User: The target is a TGS domain-containing protein from Anaerolineae, possibly just one domain of it: MRFLEVHLTLHGILRDYLPRPAKGKTTLTLPEGATIEDVCEQLKIKQTVSAAVGGVQVENNHVLQDGDEVQMFRMIGGG

The starting binder is a nanobody, numbered sequentially along its chain: QVQLVESGGGSVQPGGSLRLSCVVSGYTSDLFLTGWFRQVPGKGLEWVSGILTVSGRAYYADSVKGRFTISQDNAKNTVYLQMNSLKPEDTAMYYCAAVLFYYDTYKDSTYWGKGTQVTVSS

The two are predicted to dock like this:
């Protein structure tokens, strides 16, 4: 195994963490064992997010796998 | 030009310790991730350890957990691998790898050092 690659899509106002040409999308290289929380910290996303991997909602401590399709949304009602 | 320079390799007896260093220079983007890989002649490249630059969170292959510690000094753009309780099977060429993220292109790129040899034998 090497580093992992994940495909991230940020939705709604979270798109503002990436410049406009990215259209809320980026590919990230991460170590084996990295979590949703690690992605947020690396991209400097300070607000609480709701995350899905492959369309299934996951907790922020969810461990990512190589090739994961990750979607992030702002947390409604909580912050 | 991005450059990675490893140092600290050498020969030790089983049970010994070595500290590898990797200095990353020549970049203008954010350093996302630094890690260590190793290769035994005739075998594939094996991931050893990684550290996420922002969080400082460290990750290890099962074969080295409890014996190796990765750390960073961001002021010096340097990542360390402290290797304790070394075994003959830890003998390998150790390579540093760095992942830089370029916000102007929204791409990362992985850069590799030339390696530093670690030999563990009686």
């Amino acid at each position: 195994m090497r580093f992992l690659e994940v495909h991230l899509t940020l939705h709604g106002i979270l798109r503002d963490y990436l410049p406009r040409p990215a259209k809320g999308k980026t590919t990230l290289t991460l170590p084996e064992g990295a979590t949703i929380e690690d992605v947020c910290e690396q991209l400097k996303i300070k607000q609480t997010v709701s995350a899905a991997v492959g369309g299934v909602q996951v907790e922020n401590n969810h461990v990512l796998q190589d090739g994961d399709e990750v979607q992030m949304f702002r947390m409604i009602g909580g912050g | 030009q991005v450059q990675l320079v490893e140092s600290g390799g050498g020969s030790v007896q089983p049970g010994g310790s070595l500290r590898l260093s990797c200095v990353v220079s020549g970049y203008t983007s954010d350093l996302f991730l630094t890690g260590w890989f190793r290769q035994v002649p005739g075998k594939g490249l094996e991931w050893v350890s990684g550290i996420l630059t922002v969080s400082g969170r460290a990750y290890y292959a099962d074969s080295v957990k409890g014996r190796f510690t990765i750390s960073q000094d961001n002021a010096k753009n340097t990542v360390y691998l402290q290797m304790n309780s070394l075994k003959p099977e830890d003998t390998a060429m150790y390579y540093c790898a760095a992942v830089l993220f370029y916000y102007d292109t929204y791409k990362d790129s992985t850069y590799w050092g030339k390696g530093t040899q670690v030999t563990v034998s009686s």

Where do they meet?

Advisor: The site includes target Phe3, the stretch from Thr26 to Ala34, and a helix bearing Asp38, Glu41 and Gln42. The nanobody reaches it with all three CDR loops, while its framework residues Phe37 and Trp47 rest against the target's N-terminus. Every structure and effect described here is computed, not measured.

User: How is binding affected by Val54Phe/Ala97Asp?

Advisor: Negatively, the prediction says. Binder Val54 in CDR2 rests on target Gln42 and makes a backbone hydrogen bond to it, while Ala97 in CDR3 grazes target Phe3. The variant has no reliable pose, so crowding by the new ring, or a charge beside Phe3, is only an inferred cause.

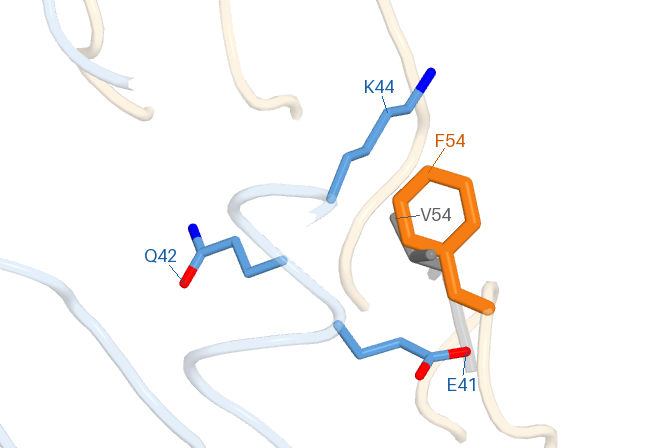
Val54Phe near target Glu41, Gln42 and Lys44, with the old side chain gray, the new one orange and target residues blue. Here and below, any dashes link polar atoms that lie close in one sampled model; the description keeps to bonds found in a majority of the models.

User: Relative to the best design so far, is Asp30Asn/Asp108Thr a tighter or looser binder?

Advisor: Neither; predicted affinity is about the same. Binder position 30 in CDR1 goes from brushing target Lys44 to no steady contact. In CDR3, Thr108 still hydrogen-bonds to target Thr29, though Asp108's bond to that residue's backbone is gone. Binder Phe32 trades target Leu43 for Leu30, and binder Ser55 and Tyr103 pick up target Gln42 and Leu18, respectively. Neither acidic charge seems essential.

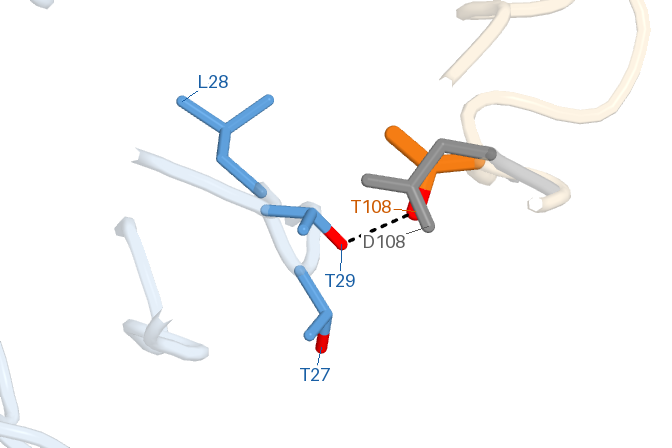
Asp108Thr beside target Thr27, Leu28 and Thr29.

User: After Tyr106Phe/Asp108Tyr, how well does the nanobody bind?

Advisor: Probably less well than before. Binder Tyr106 in CDR3 lies against target Pro19 and Ala22, with a backbone hydrogen bond to Thr26. Phenylalanine removes only its hydroxyl, whereas Tyr108 puts a large ring beside target Thr29. That ring is a plausible culprit, but the new contacts are uncertain.

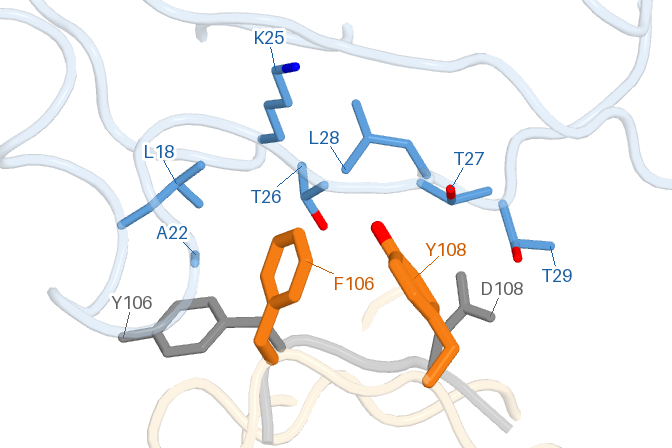
Tyr106Phe/Asp108Tyr with target Leu18, Ala22 and Lys25 through Thr29.

User: Does Leu52Gln/Tyr106Val weaken binding?

Advisor: Yes, greatly, as modelled. Binder Leu52 in CDR2 nestles against target Pro31, Asp38 and Gln42. Glutamine makes that spot polar, and valine adds branching near the CDR3 backbone that meets target Thr26. With no dependable pose, either could be responsible.

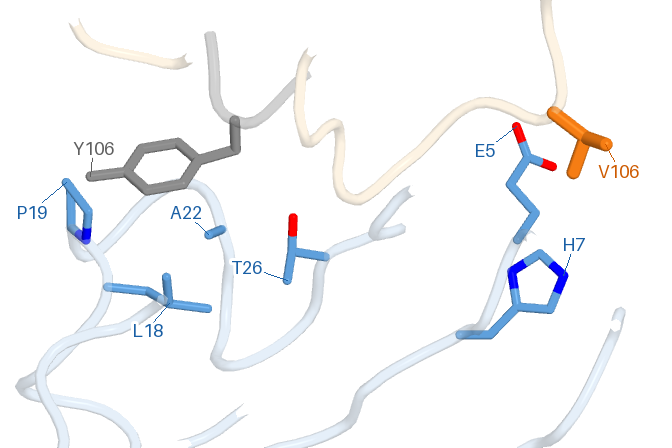
Tyr106Val, laid onto the earlier design's pose, near target Leu18, Pro19, Ala22 and Thr26.

User: Is Leu33Ser/Leu52Phe better, worse or the same for binding?

Advisor: Worse, by prediction. Binder Leu33 in CDR1 covers target Phe3, Thr29, Leu30 and Pro31, a largely nonpolar patch. Serine may leave it underfilled, while Phe52 may crowd Pro31's other neighbours. The variant's placement is too uncertain to tell.

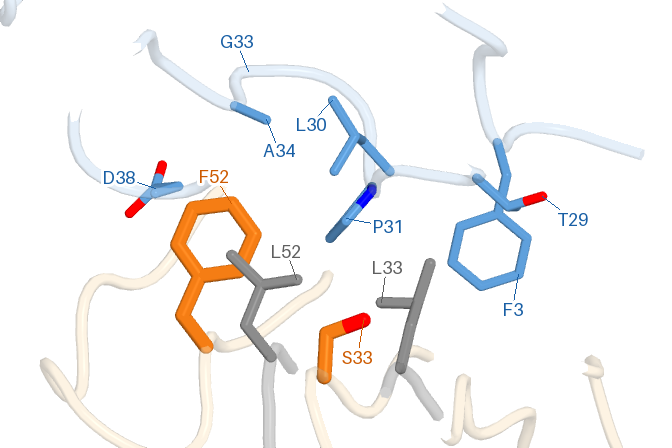
Leu33Ser/Leu52Phe around target Phe3, Thr29, Pro31 and Asp38.

User: Which direction does affinity move with Tyr106Arg/Asp108Ile?

Advisor: Steeply downward in the prediction, which finds no settled pose. Arginine brings a long, charged chain toward target Pro19 and Ala22. Isoleucine resembles the tolerated threonine in shape, but its side chain cannot hydrogen-bond to target Thr29, which may matter.

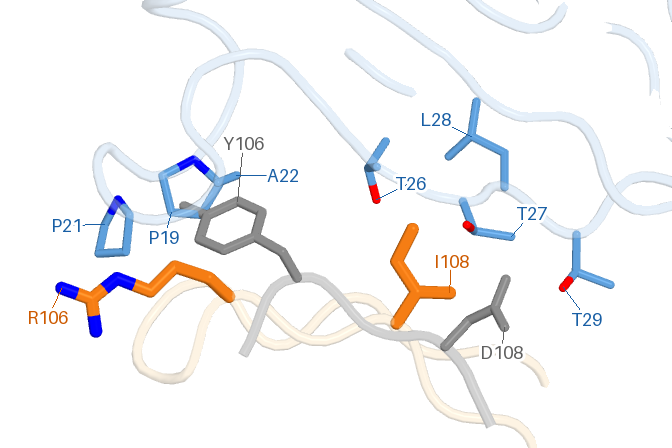
Tyr106Arg/Asp108Ile near target Pro19, Ala22, Thr26 and Thr29.

User: What does Leu52Trp/Asp108Met do to binding?

Advisor: It is predicted to hurt. Tryptophan is far bulkier than the leucine lying between target Pro31 and the helix, and methionine gives up aspartate's polar links to target Thr29. Both are reasonable suspects, though no trustworthy structure shows either.

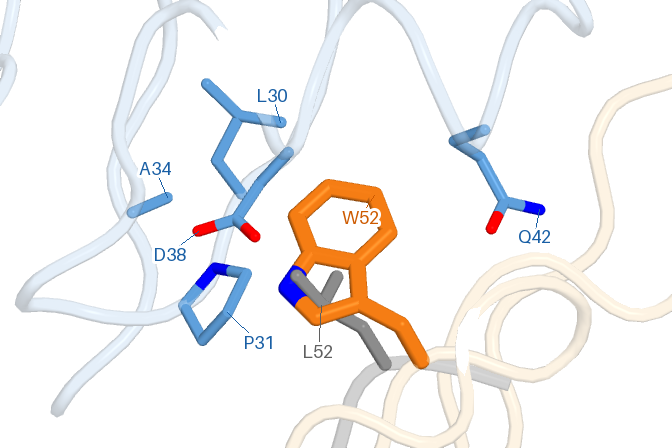
Leu52Trp near target Pro31, Asp38 and Gln42.

User: Is Leu52Ile/Arg57Leu tighter or looser?

Advisor: Looser, as computed. Binder Arg57 in CDR2 forms salt bridges with target Asp38 and Glu41, which leucine cannot do. Ile52 keeps leucine's size but branches closer to the backbone. The pose is unresolved, so lost charge pairing is a likely explanation only.

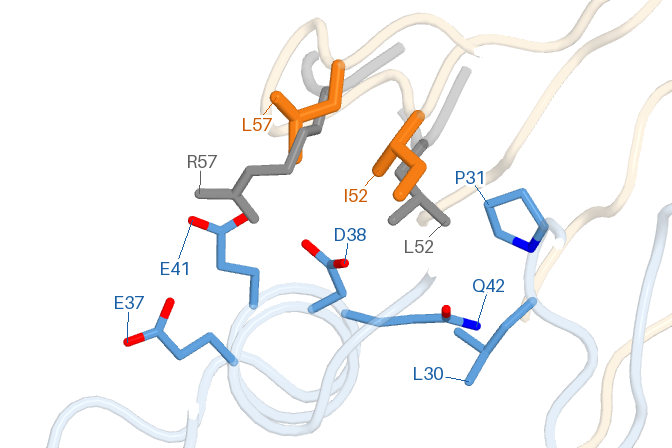
Leu52Ile/Arg57Leu facing target Pro31, Asp38, Glu41 and Gln42.

User: How well does it bind after Leu52His/Tyr106Leu?

Advisor: Probably far less well. Histidine sets a polar ring where binder Leu52 meets target Pro31, and Leu106 reshapes the surface facing target Pro19. No clear pose emerges, but Leu52 replacements keep appearing in variants predicted to be weaker.

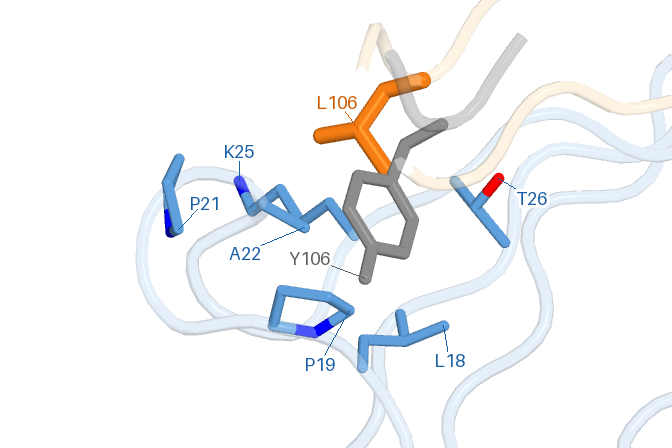
Tyr106Leu, laid onto the earlier design's pose, near target Pro19, Ala22 and Thr26.

User: Does Val54Gln/Val99His weaken binding?

Advisor: It is expected to. Binder Val99 in CDR3 sits against target Phe3 and Thr29, and Val54 against target Gln42. Both compact, nonpolar side chains become larger and polar, which may suit close packing poorly. Their new contacts cannot be read reliably.

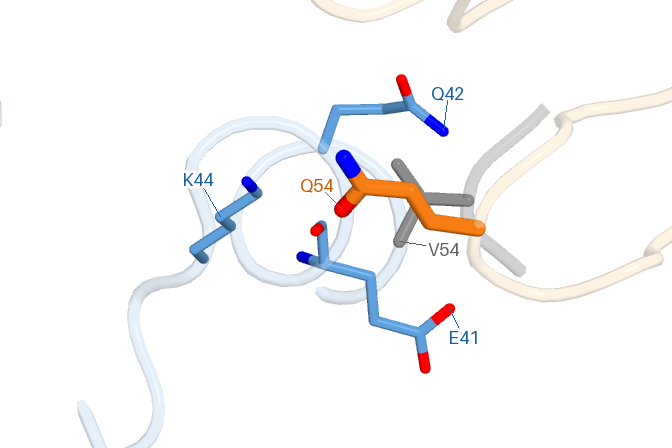
Val54Gln beside target Glu41, Gln42 and Lys44.

User: Is Ser55Arg/Arg57Trp better, worse or the same?

Advisor: Much worse, according to the prediction, and without a firm pose. Binder Ser55 in CDR2 only skims target Asp38, Glu41 and Gln42. Tryptophan cannot make Arg57's salt bridges, and an arginine at 55 apparently does not make up for that, or causes trouble itself.

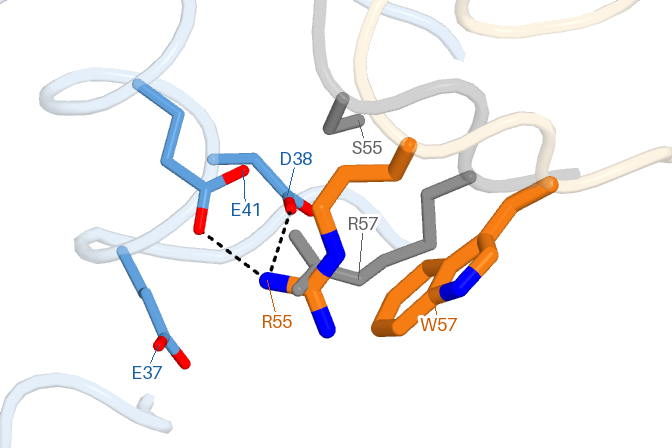
Ser55Arg/Arg57Trp opposite target Glu37, Asp38 and Glu41.

User: Which way does affinity go with Leu52Ile/Arg57Tyr?

Advisor: Downward, as modelled. Tyrosine could donate a hydrogen bond to target Asp38 or Glu41, but it lacks arginine's charge. Ile52 is present again and the pose is doubtful, so the two effects remain entangled.

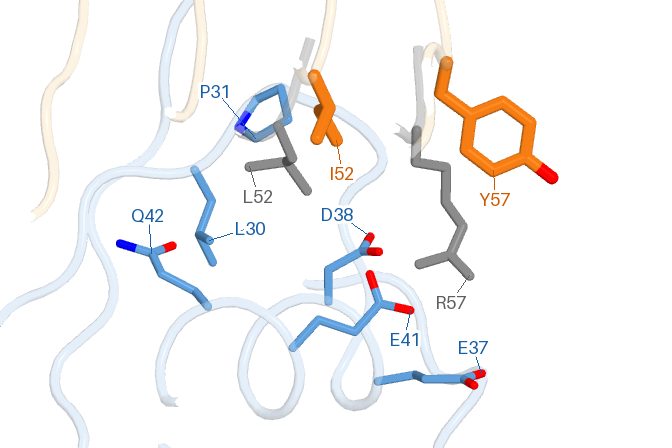
Leu52Ile/Arg57Tyr near target Pro31, Asp38, Glu41 and Gln42.

User: How is binding affected by Leu33Gly/Gly35Asp?

Advisor: Very negatively, in the prediction. Glycine removes the CDR1 side chain covering target Phe3 and Pro31. Binder Gly35 just reaches Phe3, so aspartate would put a charge by that ring. Both could spoil nonpolar packing, though the variant cannot be placed with confidence.

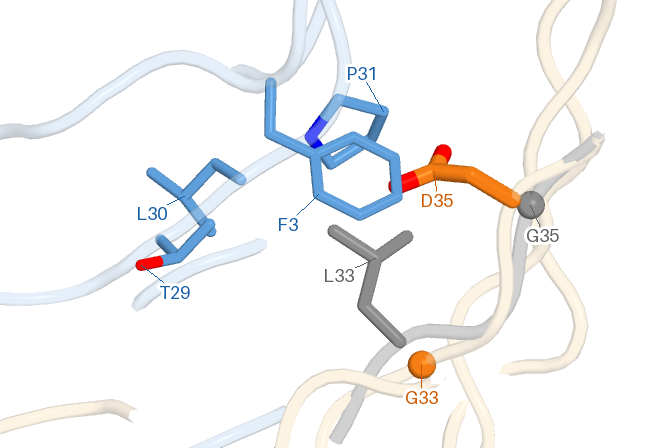
Leu33Gly/Gly35Asp, laid onto the earlier design's pose, by target Phe3, Thr29, Leu30 and Pro31.

User: Is Leu33Ile/Tyr59Asp a tighter or looser binder?

Advisor: Far looser, by prediction. Binder Tyr59 in CDR2 lies across target Pro31, Gly33 and Ala34 and hydrogen-bonds to Asp38. Aspartate loses the ring and could repel that acid. Ile33 looks milder, but nothing isolates it, and the new arrangement is unclear.

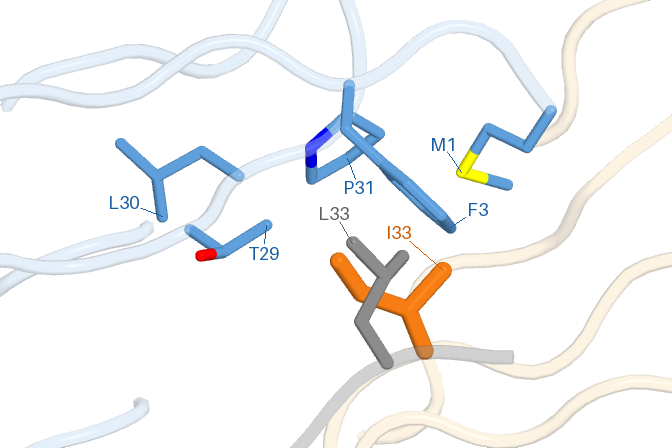
Leu33Ile near target Met1, Phe3, Thr29, Leu30 and Pro31.

User: After Leu33Gln/Tyr59Asn, how well does it bind?

Advisor: Probably less well, with no convincing pose. Asparagine avoids a negative charge near target Asp38 but still lacks tyrosine's ring and reach. Glutamine puts an amide on the patch around target Phe3. Both plausibly cost packing against target Pro31.

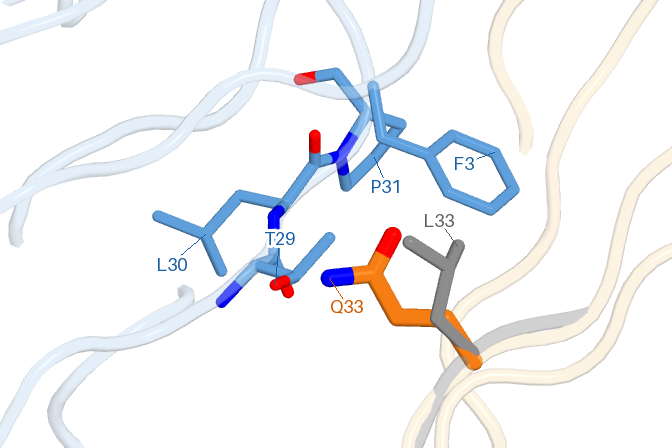
Leu33Gln, laid onto the earlier design's pose, against target Phe3, Thr29, Leu30 and Pro31.

User: Does Leu52Ile/Asp108Leu weaken binding?

Advisor: Yes, the computed drop is large. Leucine cannot replace Asp108's hydrogen bonds to target Thr29, and Ile52 alters the shape facing target Pro31. The pose is again uncertain, though bulky, hydrophobic residues at binder 108 recur in these predicted losses.

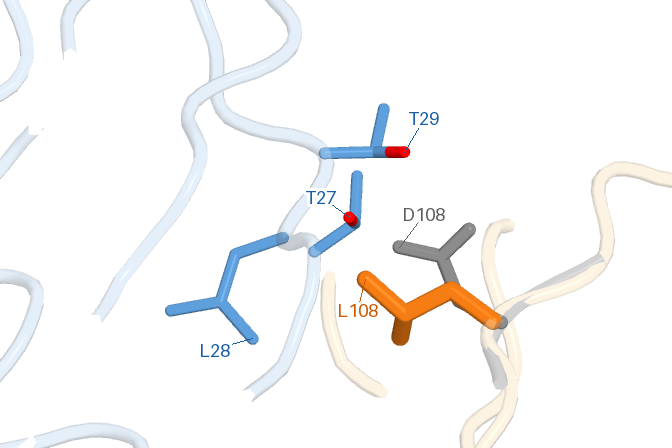
Asp108Leu, laid onto the earlier design's pose, beside target Thr27, Leu28 and Thr29.

User: Is Phe101Tyr/Asp108Ser better, worse or the same?

Advisor: Much better, as predicted, and it becomes the best design so far. Binder Tyr101 in CDR3 keeps phenylalanine's contact with target Leu28 and adds a hydrogen bond to Thr26. Ser108 gives up the hydrogen bonds to target Thr29, only grazing it and Thr27, so those bonds appear dispensable.

Binder Ser55 gains a backbone hydrogen bond to target Gln42, binder Tyr103 meets target Leu18, and binder Phe32 leaves target Leu43. Those shifts also accompany the neutral Asp30Asn/Asp108Thr variant. The new hydroxyl at 101 is therefore an attractive explanation, although Ser108 may contribute too.

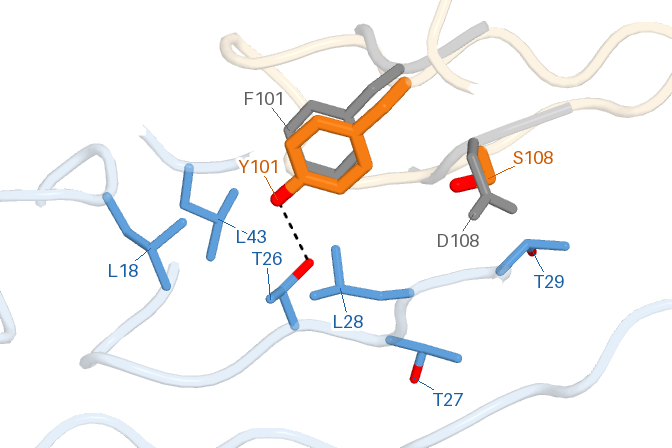
Phe101Tyr/Asp108Ser with target Leu18, Thr26 through Thr29 and Leu43.

User: Building on that design, which direction does affinity move with Phe32Ser/Tyr59Trp?

Advisor: Sharply downward, as computed. In CDR1, Ser32 hydrogen-bonds to target Gln42 but loses Phe32's packing against Leu30 and Gln42. Trp59 still covers target Pro31 and Gly33, yet loses Ala34 and Asp38, hydrogen-bonding to the Glu32 backbone instead. Binder Val54 and Ser55 lose their backbone bonds to target Gln42, and binder Trp47 leaves target Glu32. The grip on the helix seems to loosen broadly.

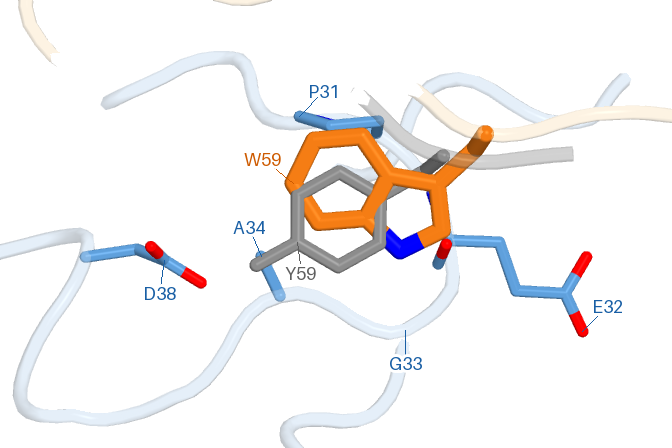
Tyr59Trp beside target Pro31 through Ala34 and Asp38.

User: How is binding affected by Tyr102Asp/Tyr106Ala, made on the Phe101Tyr/Asp108Ser design?

Advisor: Positively, the prediction says, so both changes are kept. Binder position 102 in CDR3 has no lasting target contact before or after. Ala106 loses target Pro21 and Ala22 but keeps Pro19 and the backbone hydrogen bond to Thr26, so the ring is unnecessary here.

Binder Tyr103 moves from target Leu18 and Pro19 to Leu43 and hydrogen-bonds to the backbone of Gln42, while binder Phe32 gains target Leu28. Removing bulk may let CDR3 settle differently, but neither change can take the credit alone.

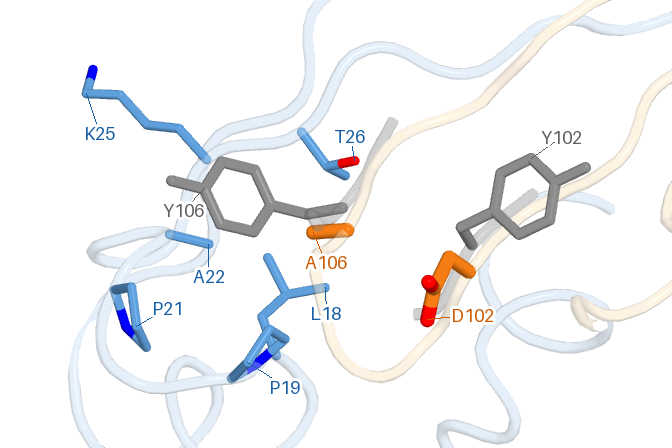
Tyr102Asp/Tyr106Ala near target Leu18, Pro19, Pro21, Ala22 and Thr26.

User: Which design is best overall?

Advisor: The one carrying Phe101Tyr/Tyr102Asp/Tyr106Ala/Asp108Ser, all in CDR3. It is predicted to bind far better than the start, with a confidently modelled interface.

Its sequence is: QVQLVESGGGSVQPGGSLRLSCVVSGYTSDLFLTGWFRQVPGKGLEWVSGILTVSGRAYYADSVKGRFTISQDNAKNTVYLQMNSLKPEDTAMYYCAAVLYDYDTAKSSTYWGKGTQVTVSS

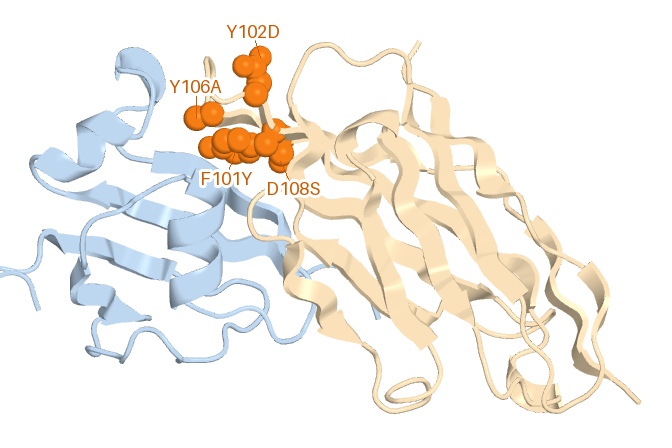
The final complex, with the target pale blue, the binder pale orange and side chains that differ from the start as orange spheres.

User: What does this target want from a binder?

Advisor: The predictions favor nonpolar cover for target Phe3 and Pro31, supplied by binder Leu33, Leu52 and Val99, with framework Phe37 and Trp47 alongside. At the target's helix, they favor binder Arg57 opposite Asp38 and Glu41, and binder Tyr59 bonding to Asp38. Binder Phe32, Val54 and Ser55 hold target Gln42 through backbone hydrogen bonds.

In CDR3, they favor Tyr101 reaching target Thr26 and Leu28, Tyr103 against target Leu43, and a small polar residue at 108. Alanine suffices at binder 106, at least alongside Asp102, with the backbone bond to target Thr26 preserved.

They disfavor replacing binder Leu33, Leu52 or Tyr59, removing the charge at 57, placing acids near target Phe3, and putting bulky hydrophobic residues at 108. Because every change comes paired with another, these preferences are inferences about individual positions.